# Fitting an antibody to a VOC domain protein

A lone tyrosine stands out among the strands, loops and short helix that make up this binding site. It belongs to our target, a VOC domain-containing protein from unclassified Planctomycetota, and the binder is an antibody Fv. Every structure and outcome here is computed rather than measured.

The target, possibly one domain of the full protein: MARFHHVGVPSKVRRDGETYLEGGKVHITDPGRHPYGFEYLRFERGSPLPKELQTMPHVAFMVESVEAALEGEKVVLPPLDATPELRVAFIMKDGVLIEVMQRR

The starting Fv: VH: QVQLQQSGPELVRPGVSVKISCKGSGYTLTDNAMHWVKQSHAKSLEWIGVFYYDNDKTNYNQKFKGRATMTVDKSSSTAYMELARLTSEDSAIYYCARDDVESLFAGIMYYWGQGTSVTVSS VL: DIVLTQSPASLAVSLGQRATISCRASESLRFMFGDLLNWFQQKPGQPPKLLISAASVRASGVPARFIGSGSGTDFSLNIHPVEEDDTAMYFCQQTLNKPLTFGGGTKLEIK

A model of the two together, with the target as the first chain:
Amino acid sequence: MARFHHVGVPSKVRRDGETYLEGGKVHITDPGRHPYGFEYLRFERGSPLPKELQTMPHVAFMVESVEAALEGEKVVLPPLDATPELRVAFIMKDGVLIEVMQRR
Amino acid sequence: QVQLQQSGPELVRPGVSVKISCKGSGYTLTDNAMHWVKQSHAKSLEWIGVFYYDNDKTNYNQKFKGRATMTVDKSSSTAYMELARLTSEDSAIYYCARDDVESLFAGIMYYWGQGTSVTVSS
Amino acid sequence: DIVLTQSPASLAVSLGQRATISCRASESLRFMFGDLLNWFQQKPGQPPKLLISAASVRASGVPARFIGSGSGTDFSLNIHPVEEDDTAMYFCQQTLNKPLTFGGGTKLEIK
């Protein structure tokens, strides 16, 4: 069962409370501090992440299995362990960029 | 602003239990994980464990497994950590700390409670 | 368990000079997008405060004079120039493997 988590919003605006993810060359904000659950993403030049992630809003869901959620879907970013505790992937469904996330 | 308010100091005898509360405010329904950390008199820091709000799972440091119990009352936004069979070695300051699971790098203990002093005296 | 060894255990630094605190991990902390090593500052009577995440990323509101560096197993926190307000304990922490572990701490004093 998928549970809504946050909306990712690419933005060039620097904000208080950003955390920098060096491997993705992206600054992100805590969606828990936003009234609509927005995670702002501010990418630096040279980010290795797919262009879709850098330019499109995305909706993120907690799922029980990332691999199961990808079955039959168009994969934008294959499964990876973003942290030792969090497995993520991105798919494109009906023109919507979707992040699926699994606590390991 | 995110705030974590812990219960007050505890003075207890050996062999009893203590239950420390940590009340959160200033954040939305996108719950994170709550960590508990012990700081002994020697200023060393030890991780006790984590409670994940999204699925109610826990993970304990093996040193505390079987003695520490972490629970949450979601209706009051209050986390609890109970430590059983206390000895003088358990005299310490205990902190709750919140990470942010929404980021790609969850596990960052960004928000800390003020600490709860526990003194175990014979 | 991943052991973090901090050095020195204490140091005294003149105002305006450089303080260097070292943290060595018993195994590599490298993960997908970076090294999972954090630095905390703790002033007397206060909880720890996050200074640096992912080895080198300053937390919000942390002055630019705090610089984290290193990768793999060897990390450092540099404070330059050192100010009187920097008197504190400093801890490194890894979040790669459970249990999460901290270094033994480094006491910084301004002489």

Binder residues are marked VH or VL and numbered sequentially along each chain, not by an antibody scheme. Unmarked residues are the target's. Each design is compared with the current lead, initially the starting Fv, which has no reliable modelled position on the target.

## VL Ser56Met

Problem: VL Ser56 lies in CDR-L2, with no contacts we can trust. Imagine a design differing only by VL Ser56Met. How would its affinity compare?

Solution: Predicted affinity is lower, so the starting Fv stays. Neither version docks convincingly, which leaves the loss unexplained.

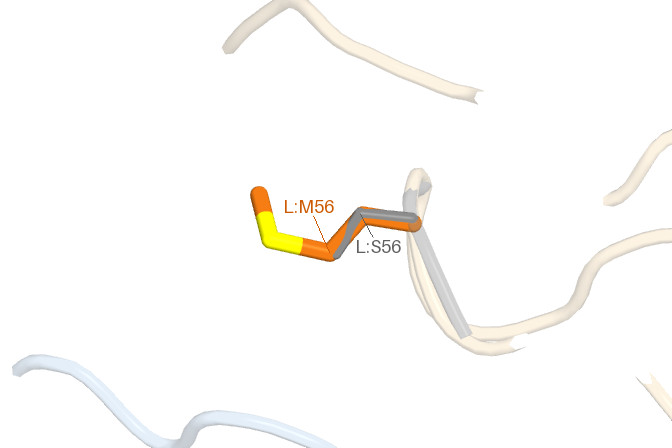
VL Ser56Met, with the old binder laid onto the new pose, the old side chain gray and the new one orange; target residues, blue in these close-ups, are too distant to appear. Dashes in these pictures mark polar contacts in a single prediction; a bond that most other predictions lack is treated as absent in the text.

## VH Ile108Thr + VL Phe31Asp

Problem: These hydrophobic residues sit in CDR-H3 and CDR-L1, their contacts unknown. Does VH Ile108Thr + VL Phe31Asp improve recognition?

Solution: No, predicted recognition worsens. Both positions become more polar, but the placement remains too uncertain to blame either.

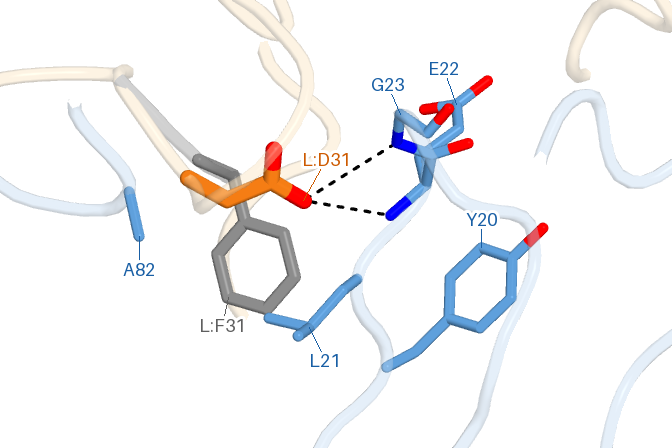
VL Phe31Asp, with the old binder laid onto the new pose, near target Tyr20, Leu21, Glu22, Gly23 and Ala82.

## VH Glu102Met + VH Ser103Pro

Problem: These CDR-H3 neighbors also lack dependable contacts. Does VH Glu102Met + VH Ser103Pro do anything to binding?

Solution: Yes, it strengthens predicted binding, and this design becomes the current lead. A credible interface appears, with VH Met102 against Ile28, Thr29 and Asp30, and VH Pro103 against His6, Glu39 and Met101. Removing a negative charge near Asp30 may help, as may a stiffer loop, but the two effects cannot be separated.

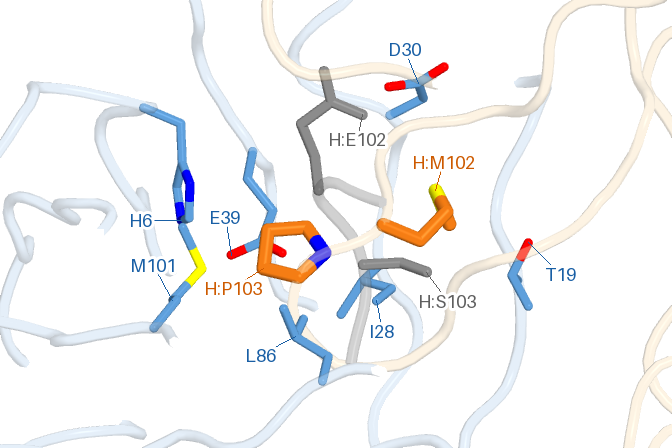
VH Glu102Met + VH Ser103Pro among target His6, Ile28, Asp30, Glu39 and Met101.

## VL Val57Ser

Problem: VL Val57, in CDR-L2, rests against Tyr20. Is VL Val57Ser a help, a hindrance or neither?

Solution: A large help in the prediction, and it is carried forward. VL Ser57 contacts Thr19 and hydrogen bonds to the Tyr20 backbone. VL Ser53 and VL Ser60 gain hydrogen bonds to Thr19 and Asp16, and VL Met32 meets Ala82, though contacts with Pro84 and Glu85 slip elsewhere. A small hydroxyl probably suits this strand because it can satisfy an exposed backbone group, which valine's side chain cannot.

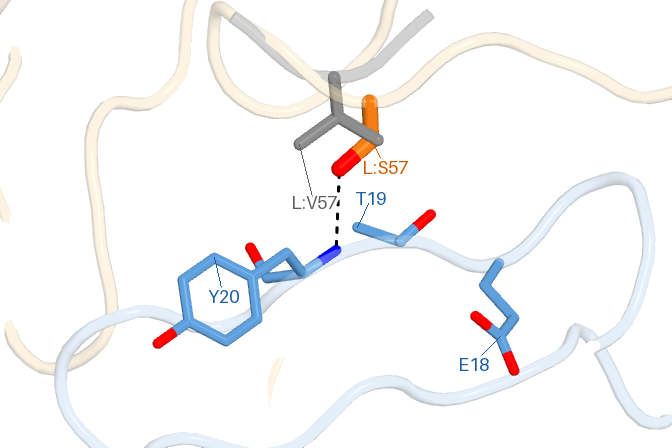
VL Val57Ser beside target Glu18, Thr19 and Tyr20.

## VH Ala33Tyr + VH Val101Tyr

Problem: VH Ala33 in CDR-H1 makes no consistent contact, while VH Val101 in CDR-H3 touches Leu86. How would affinity compare with VH Ala33Tyr + VH Val101Tyr?

Solution: Predicted affinity is comparable, and the lead stays. VH Tyr33 lies against Arg103 and hydrogen bonds to it, VH Tyr101 meets His5, and VH Asp54 forms a salt bridge with Arg3. Losing the Leu86 contact and the bond from VL Ser53 to Thr19 may offset those gains.

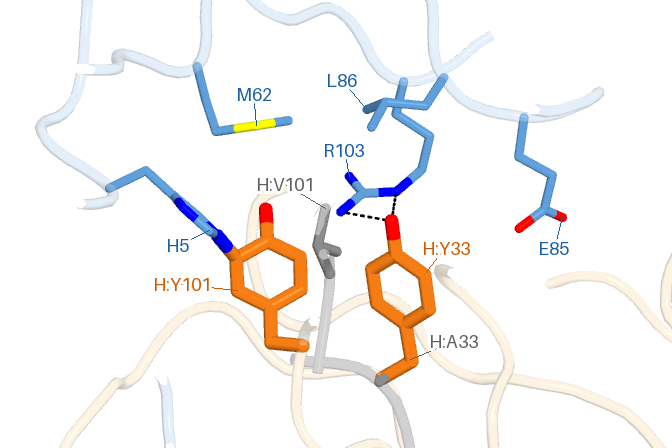
VH Ala33Tyr + VH Val101Tyr near target His5, Leu86 and Arg103.

## VL Phe31Tyr

Problem: In the current lead, VL Phe31 lies along Asp81, Ala82, Thr83 and Pro84. Does VL Phe31Tyr improve recognition?

Solution: No, predicted recognition is unaffected, and phenylalanine stays. Tyrosine covers the same stretch, suggesting that the ring does the work and the hydroxyl adds little.

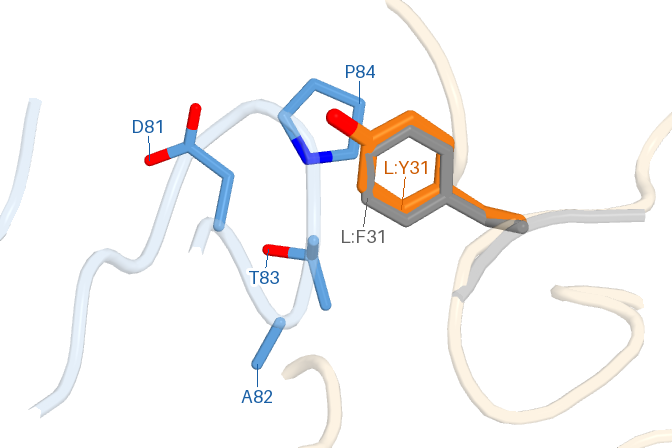
VL Phe31Tyr against target Asp81, Ala82, Thr83 and Pro84.

## VH Pro103Gly

Problem: VH Pro103 sits against His6, Pro31 and Glu39. Does VH Pro103Gly change binding at all?

Solution: Yes, modelled binding strengthens, giving a new lead. The VH Gly103 backbone hydrogen bonds to Glu39. VH Tyr52 regains Glu85, and VL Leu36 replaces VL Leu96 against Pro84. Glycine has the backbone NH that proline lacks, and its flexibility probably helps aim that group at the carboxylate.

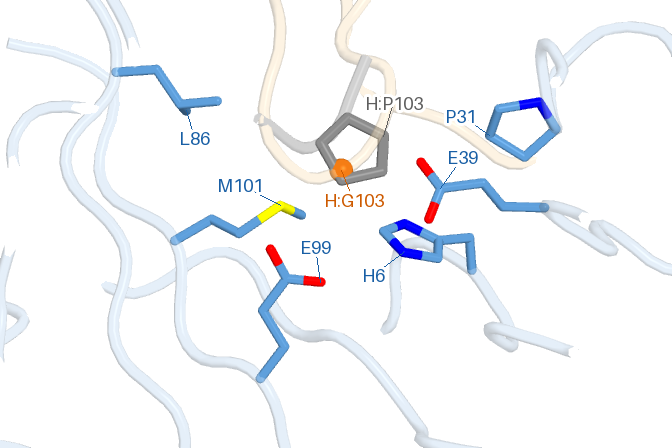
VH Pro103Gly near target His6, Pro31 and Glu39.

## VH Asp31Val + VH Ala106Leu

Problem: VH Asp31 in CDR-H1 forms a salt bridge with Arg3 and touches His5 and Met62. VH Ala106 in CDR-H3 touches Leu86. What is the verdict on VH Asp31Val + VH Ala106Leu?

Solution: Neither help nor hindrance is predicted, so the lead stays. VH Val31 keeps the same neighbors without the salt bridge, while VH Leu106 reaches Glu85 as well as Leu86. VH Tyr27 meets Arg33 and His34, but VH Lys74 comes close to the like-charged Arg3. Added packing may balance poorer electrostatics.

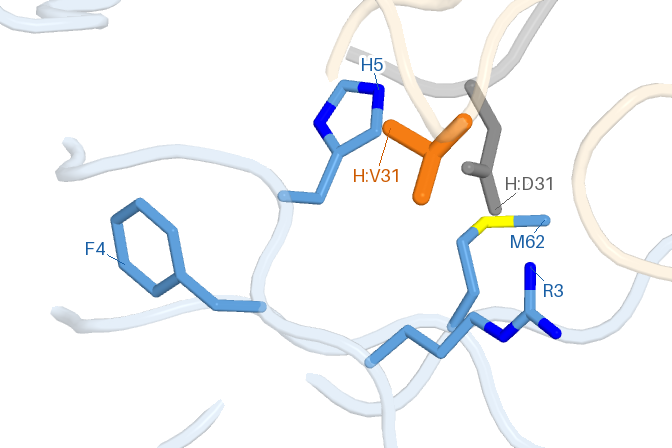
VH Asp31Val beside target Arg3, His5 and Met62.

## VH Leu104Met + VL Ala59Tyr

Problem: VH Leu104 in CDR-H3 contacts Val88, and VL Ala59 in CDR-L2 grazes Asp16 and Gly17. Picture the lead with VH Leu104Met + VL Ala59Tyr. How would affinity compare?

Solution: Computed affinity is roughly unchanged, and neither is kept. VH Met104 shifts to Leu21 and Leu49, apparently trading one hydrophobic contact for another. New hydrogen bonds, from VL Tyr59 to Arg33 and from the VH Val101 backbone to His5, bring no evident benefit.

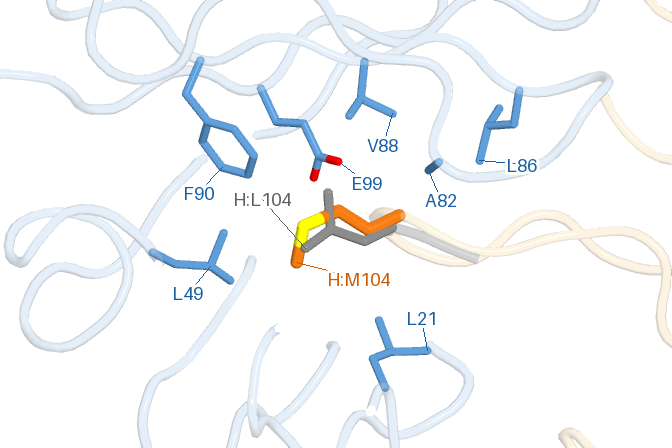
VH Leu104Met among target Leu21, Leu49 and Val88.

## VH Ala33Gln + VL Leu96Phe

Problem: VH Ala33 now just brushes Arg103, as VL Leu96 in CDR-L3 does Pro84. Does VH Ala33Gln + VL Leu96Phe improve recognition?

Solution: No, modelled recognition worsens, and the pair is dropped. VH Gln33 only skims Glu85 and Arg103, and VL Phe96 remains marginal at Pro84. VH Tyr110 gains contact with Arg33. Nothing in these contacts explains the decline.

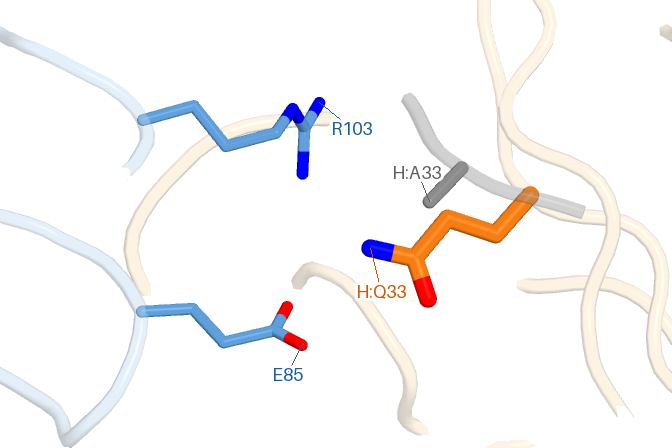
VH Ala33Gln near target Glu85 and Arg103.

## VL Phe33Lys

Problem: VL Phe33 in CDR-L1 nestles among Leu21, Gly23, Gly24, Leu80 and Ala82, and its backbone hydrogen bonds to those of Glu22 and Gly23. Does VL Phe33Lys affect binding?

Solution: Yes, it greatly weakens predicted binding, so the lead stays. VL Lys33 touches only Glu22 and Gly23, and the backbone bonds vanish. Relief of a like-charge encounter between VL Asp35 and Glu22 does not compensate. The leucines and glycines likely form a nonpolar cradle that fits a flat ring much better than a charged chain.

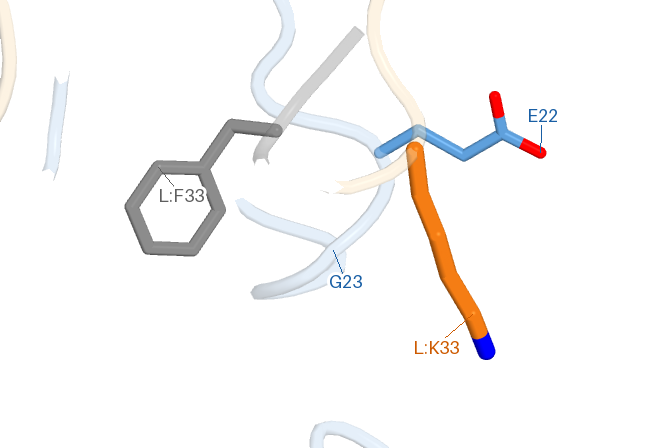
VL Phe33Lys, with the old binder laid onto the new pose, beside target Glu22 and Gly23.

## VH Tyr110Lys + VL Ser57Gly

Problem: VH Tyr110 in CDR-H3 lightly touches Thr19 and Asp30. VL Ser57 contacts Thr19 and bonds to the Tyr20 backbone. Is VH Tyr110Lys + VL Ser57Gly a help, a hindrance or neither?

Solution: A major predicted hindrance, and it is discarded. VH Lys110 gains a salt bridge with Asp30, but VL Gly57 loses the Tyr20 bond and VH Tyr111 loses its hydrogen bond to Arg33. The missing serine hydroxyl is a plausible cause, given the result with valine, though the lysine may contribute.

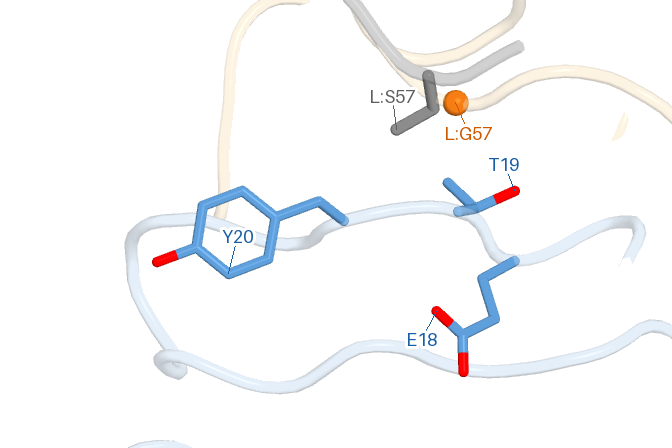
VL Ser57Gly beside target Glu18, Thr19 and Tyr20.

## VH Asn55Glu + VH Gly107His

Problem: VH Asn55 in CDR-H2 hardly reaches Arg103, and VH Gly107 in CDR-H3 has no lasting contact. How would affinity compare with VH Asn55Glu + VH Gly107His?

Solution: Predicted affinity is higher, and this becomes the current lead. VH Glu55 forms a salt bridge with Arg103, while VH His107 lies against Glu85 and hydrogen bonds to it. VH Arg98 also bonds to the Gly32 backbone. Both new side chains seem to offer a charged target residue a suitable partner within reach, so neither takes sole credit.

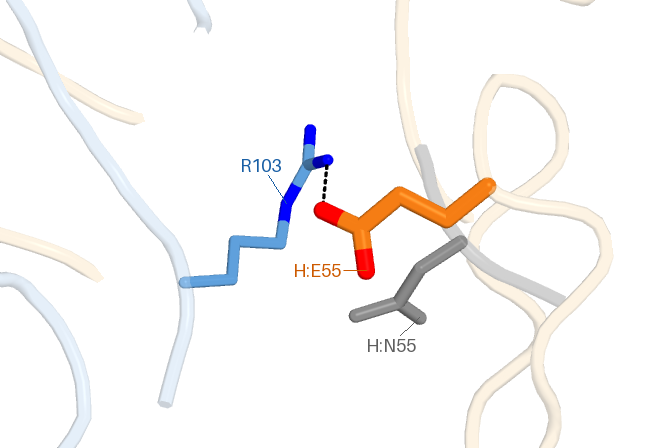
VH Asn55Glu beside target Arg103.

## VH Lys57Trp + VL Phe33Tyr

Problem: VH Lys57 in CDR-H2 grazes Arg104. VL Phe33 occupies its cradle, which now includes Leu49. Does VH Lys57Trp + VL Phe33Tyr improve recognition?

Solution: No, predicted recognition is far worse, and the lead stays. The Fv can no longer be placed reliably. A hydroxyl may be unwelcome in the nonpolar cradle, but the bulky tryptophan could also be responsible.

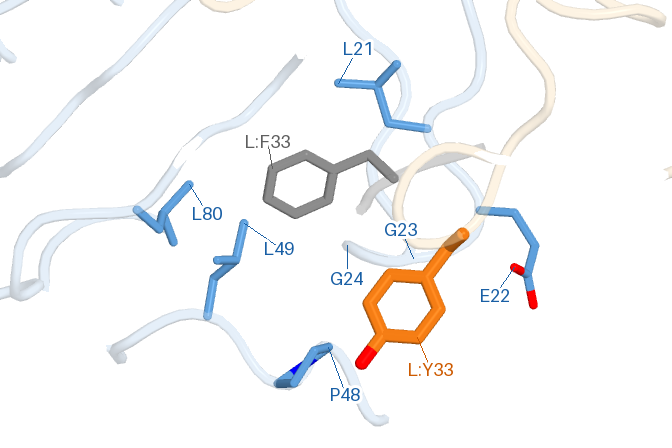
VL Phe33Tyr, with the variant laid onto the earlier pose, among target Leu21, Gly23, Gly24, Leu49 and Leu80.

## VH Leu104Met + VL Arg58His

Problem: VH Leu104 now contacts Leu21 and Ala82, while VL Arg58 in CDR-L2 skims Gly17 and Glu18. Does VH Leu104Met + VL Arg58His do anything to binding?

Solution: Not really. It is computed to be neutral and is not kept. VH Met104 adds Leu49, and VL His58 stays peripheral. This hydrophobic patch seems to accept leucine and methionine about equally.

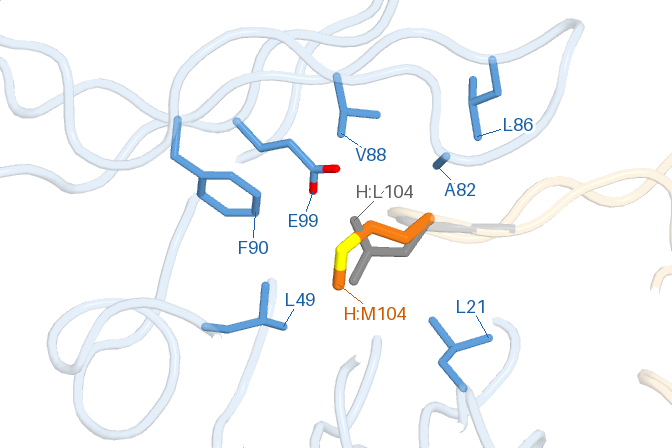
VH Leu104Met among target Leu21, Leu49 and Ala82.

## VH Met102Leu + VL Phe31Tyr

Problem: VH Met102 spans Thr19 and Ile28 through Pro31, and VL Phe31 covers Asp81 through Pro84. What is the verdict on VH Met102Leu + VL Phe31Tyr?

Solution: Neither help nor hindrance in the prediction, so the lead stays. VL Tyr31 keeps the ring's contacts. VH Leu102 holds Ile28 through Asp30 but gives up Thr19 and Pro31, and some nearby packing loosens. An uncharged side chain covering that central stretch may be enough.

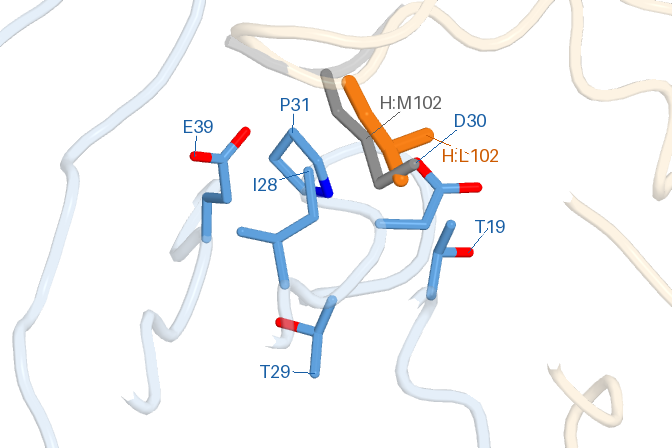
VH Met102Leu near target Thr19, Ile28, Thr29, Asp30 and Pro31.

## VH Tyr111Phe + VL Phe33Asp

Problem: VH Tyr111 in CDR-H3 leans on Arg33 and hydrogen bonds to it, while VL Phe33 fills the cradle by Gly23. Imagine VH Tyr111Phe + VL Phe33Asp. How would affinity compare?

Solution: Predicted affinity is much lower, and the pair is dropped. No dependable docking remains. Aspartate would put a charge among leucines and near the acidic Glu22, a likely problem, though losing the tyrosine hydroxyl may add to it.

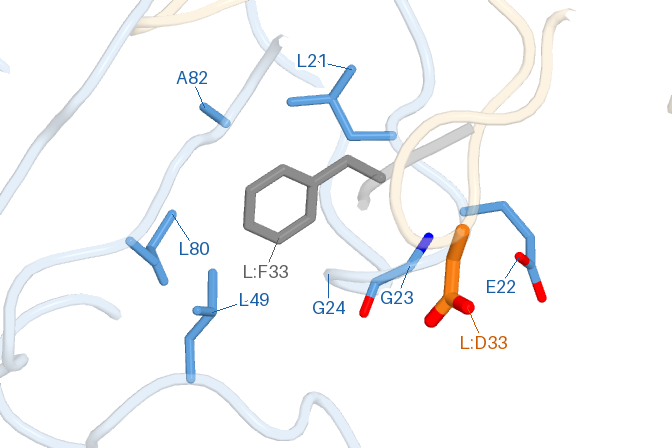
VL Phe33Asp, with the variant laid onto the earlier pose, among target Leu21, Glu22, Gly23, Leu49 and Leu80.

## VL Phe31Tyr, revisited

Problem: VL Phe31 still lies along Asp81 through Pro84. Does VL Phe31Tyr alone improve recognition in the current lead?

Solution: No, predicted recognition is again unaffected, and phenylalanine stays. The contacts are the same, so either ring appears to serve.

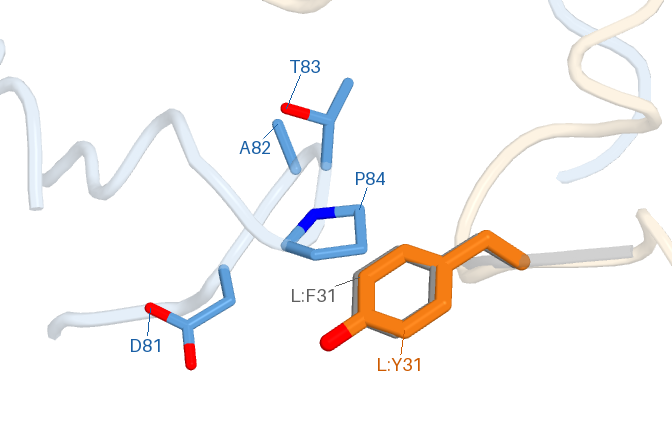
VL Phe31Tyr along target Asp81, Ala82, Thr83 and Pro84.

## What this target wants

The best design carries VH Asn55Glu + VH Glu102Met + VH Ser103Gly + VH Gly107His + VL Val57Ser. It is predicted to bind far better than the starting Fv, with a confidently modelled interface.

Its sequence: VH: QVQLQQSGPELVRPGVSVKISCKGSGYTLTDNAMHWVKQSHAKSLEWIGVFYYDEDKTNYNQKFKGRATMTVDKSSSTAYMELARLTSEDSAIYYCARDDVMGLFAHIMYYWGQGTSVTVSS VL: DIVLTQSPASLAVSLGQRATISCRASESLRFMFGDLLNWFQQKPGQPPKLLISAASSRASGVPARFIGSGSGTDFSLNIHPVEEDDTAMYFCQQTLNKPLTFGGGTKLEIK

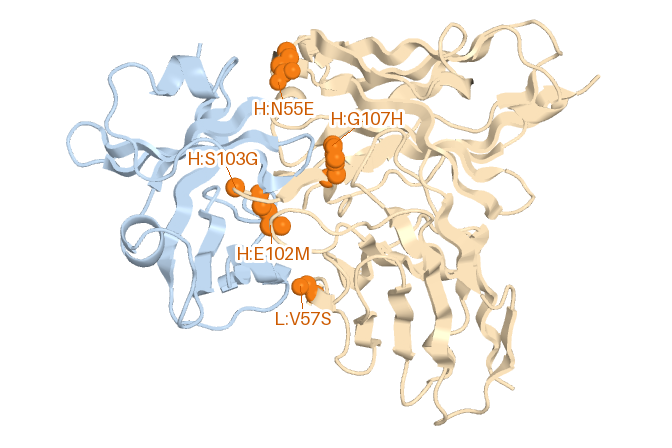
The whole final complex, target pale blue and binder pale orange, with side chains that differ from the start as orange spheres.

On VL, the predictions favor phenylalanine at position 33, cradled by Leu21, Gly23, Gly24, Leu49, Leu80 and Ala82, and serine at 57, bonded to the Tyr20 backbone. These have the clearest support from single substitutions. VL position 31 takes either phenylalanine or tyrosine along Asp81 through Pro84.

In CDR-H3, they favor methionine or leucine at VH 102 and 104, with glycine between them presenting its backbone to Glu39. Around that core, they favor VH Glu55 facing Arg103 and VH His107 facing Glu85, supported as a pair. In the final model, VH Asp54 also pairs with Arg3 and Arg103, and VH Tyr110 and VH Tyr111 engage Arg33.

The predictions argue against a charge at VL 33, and every design replacing that phenylalanine fares far worse, even the one with tyrosine. They also disfavor giving up the hydroxyl at VL 57. Extra bulk at the margins, such as VH 33 or VL 59 and 96, brings no predicted gain in the pairs tried, even when it adds contacts.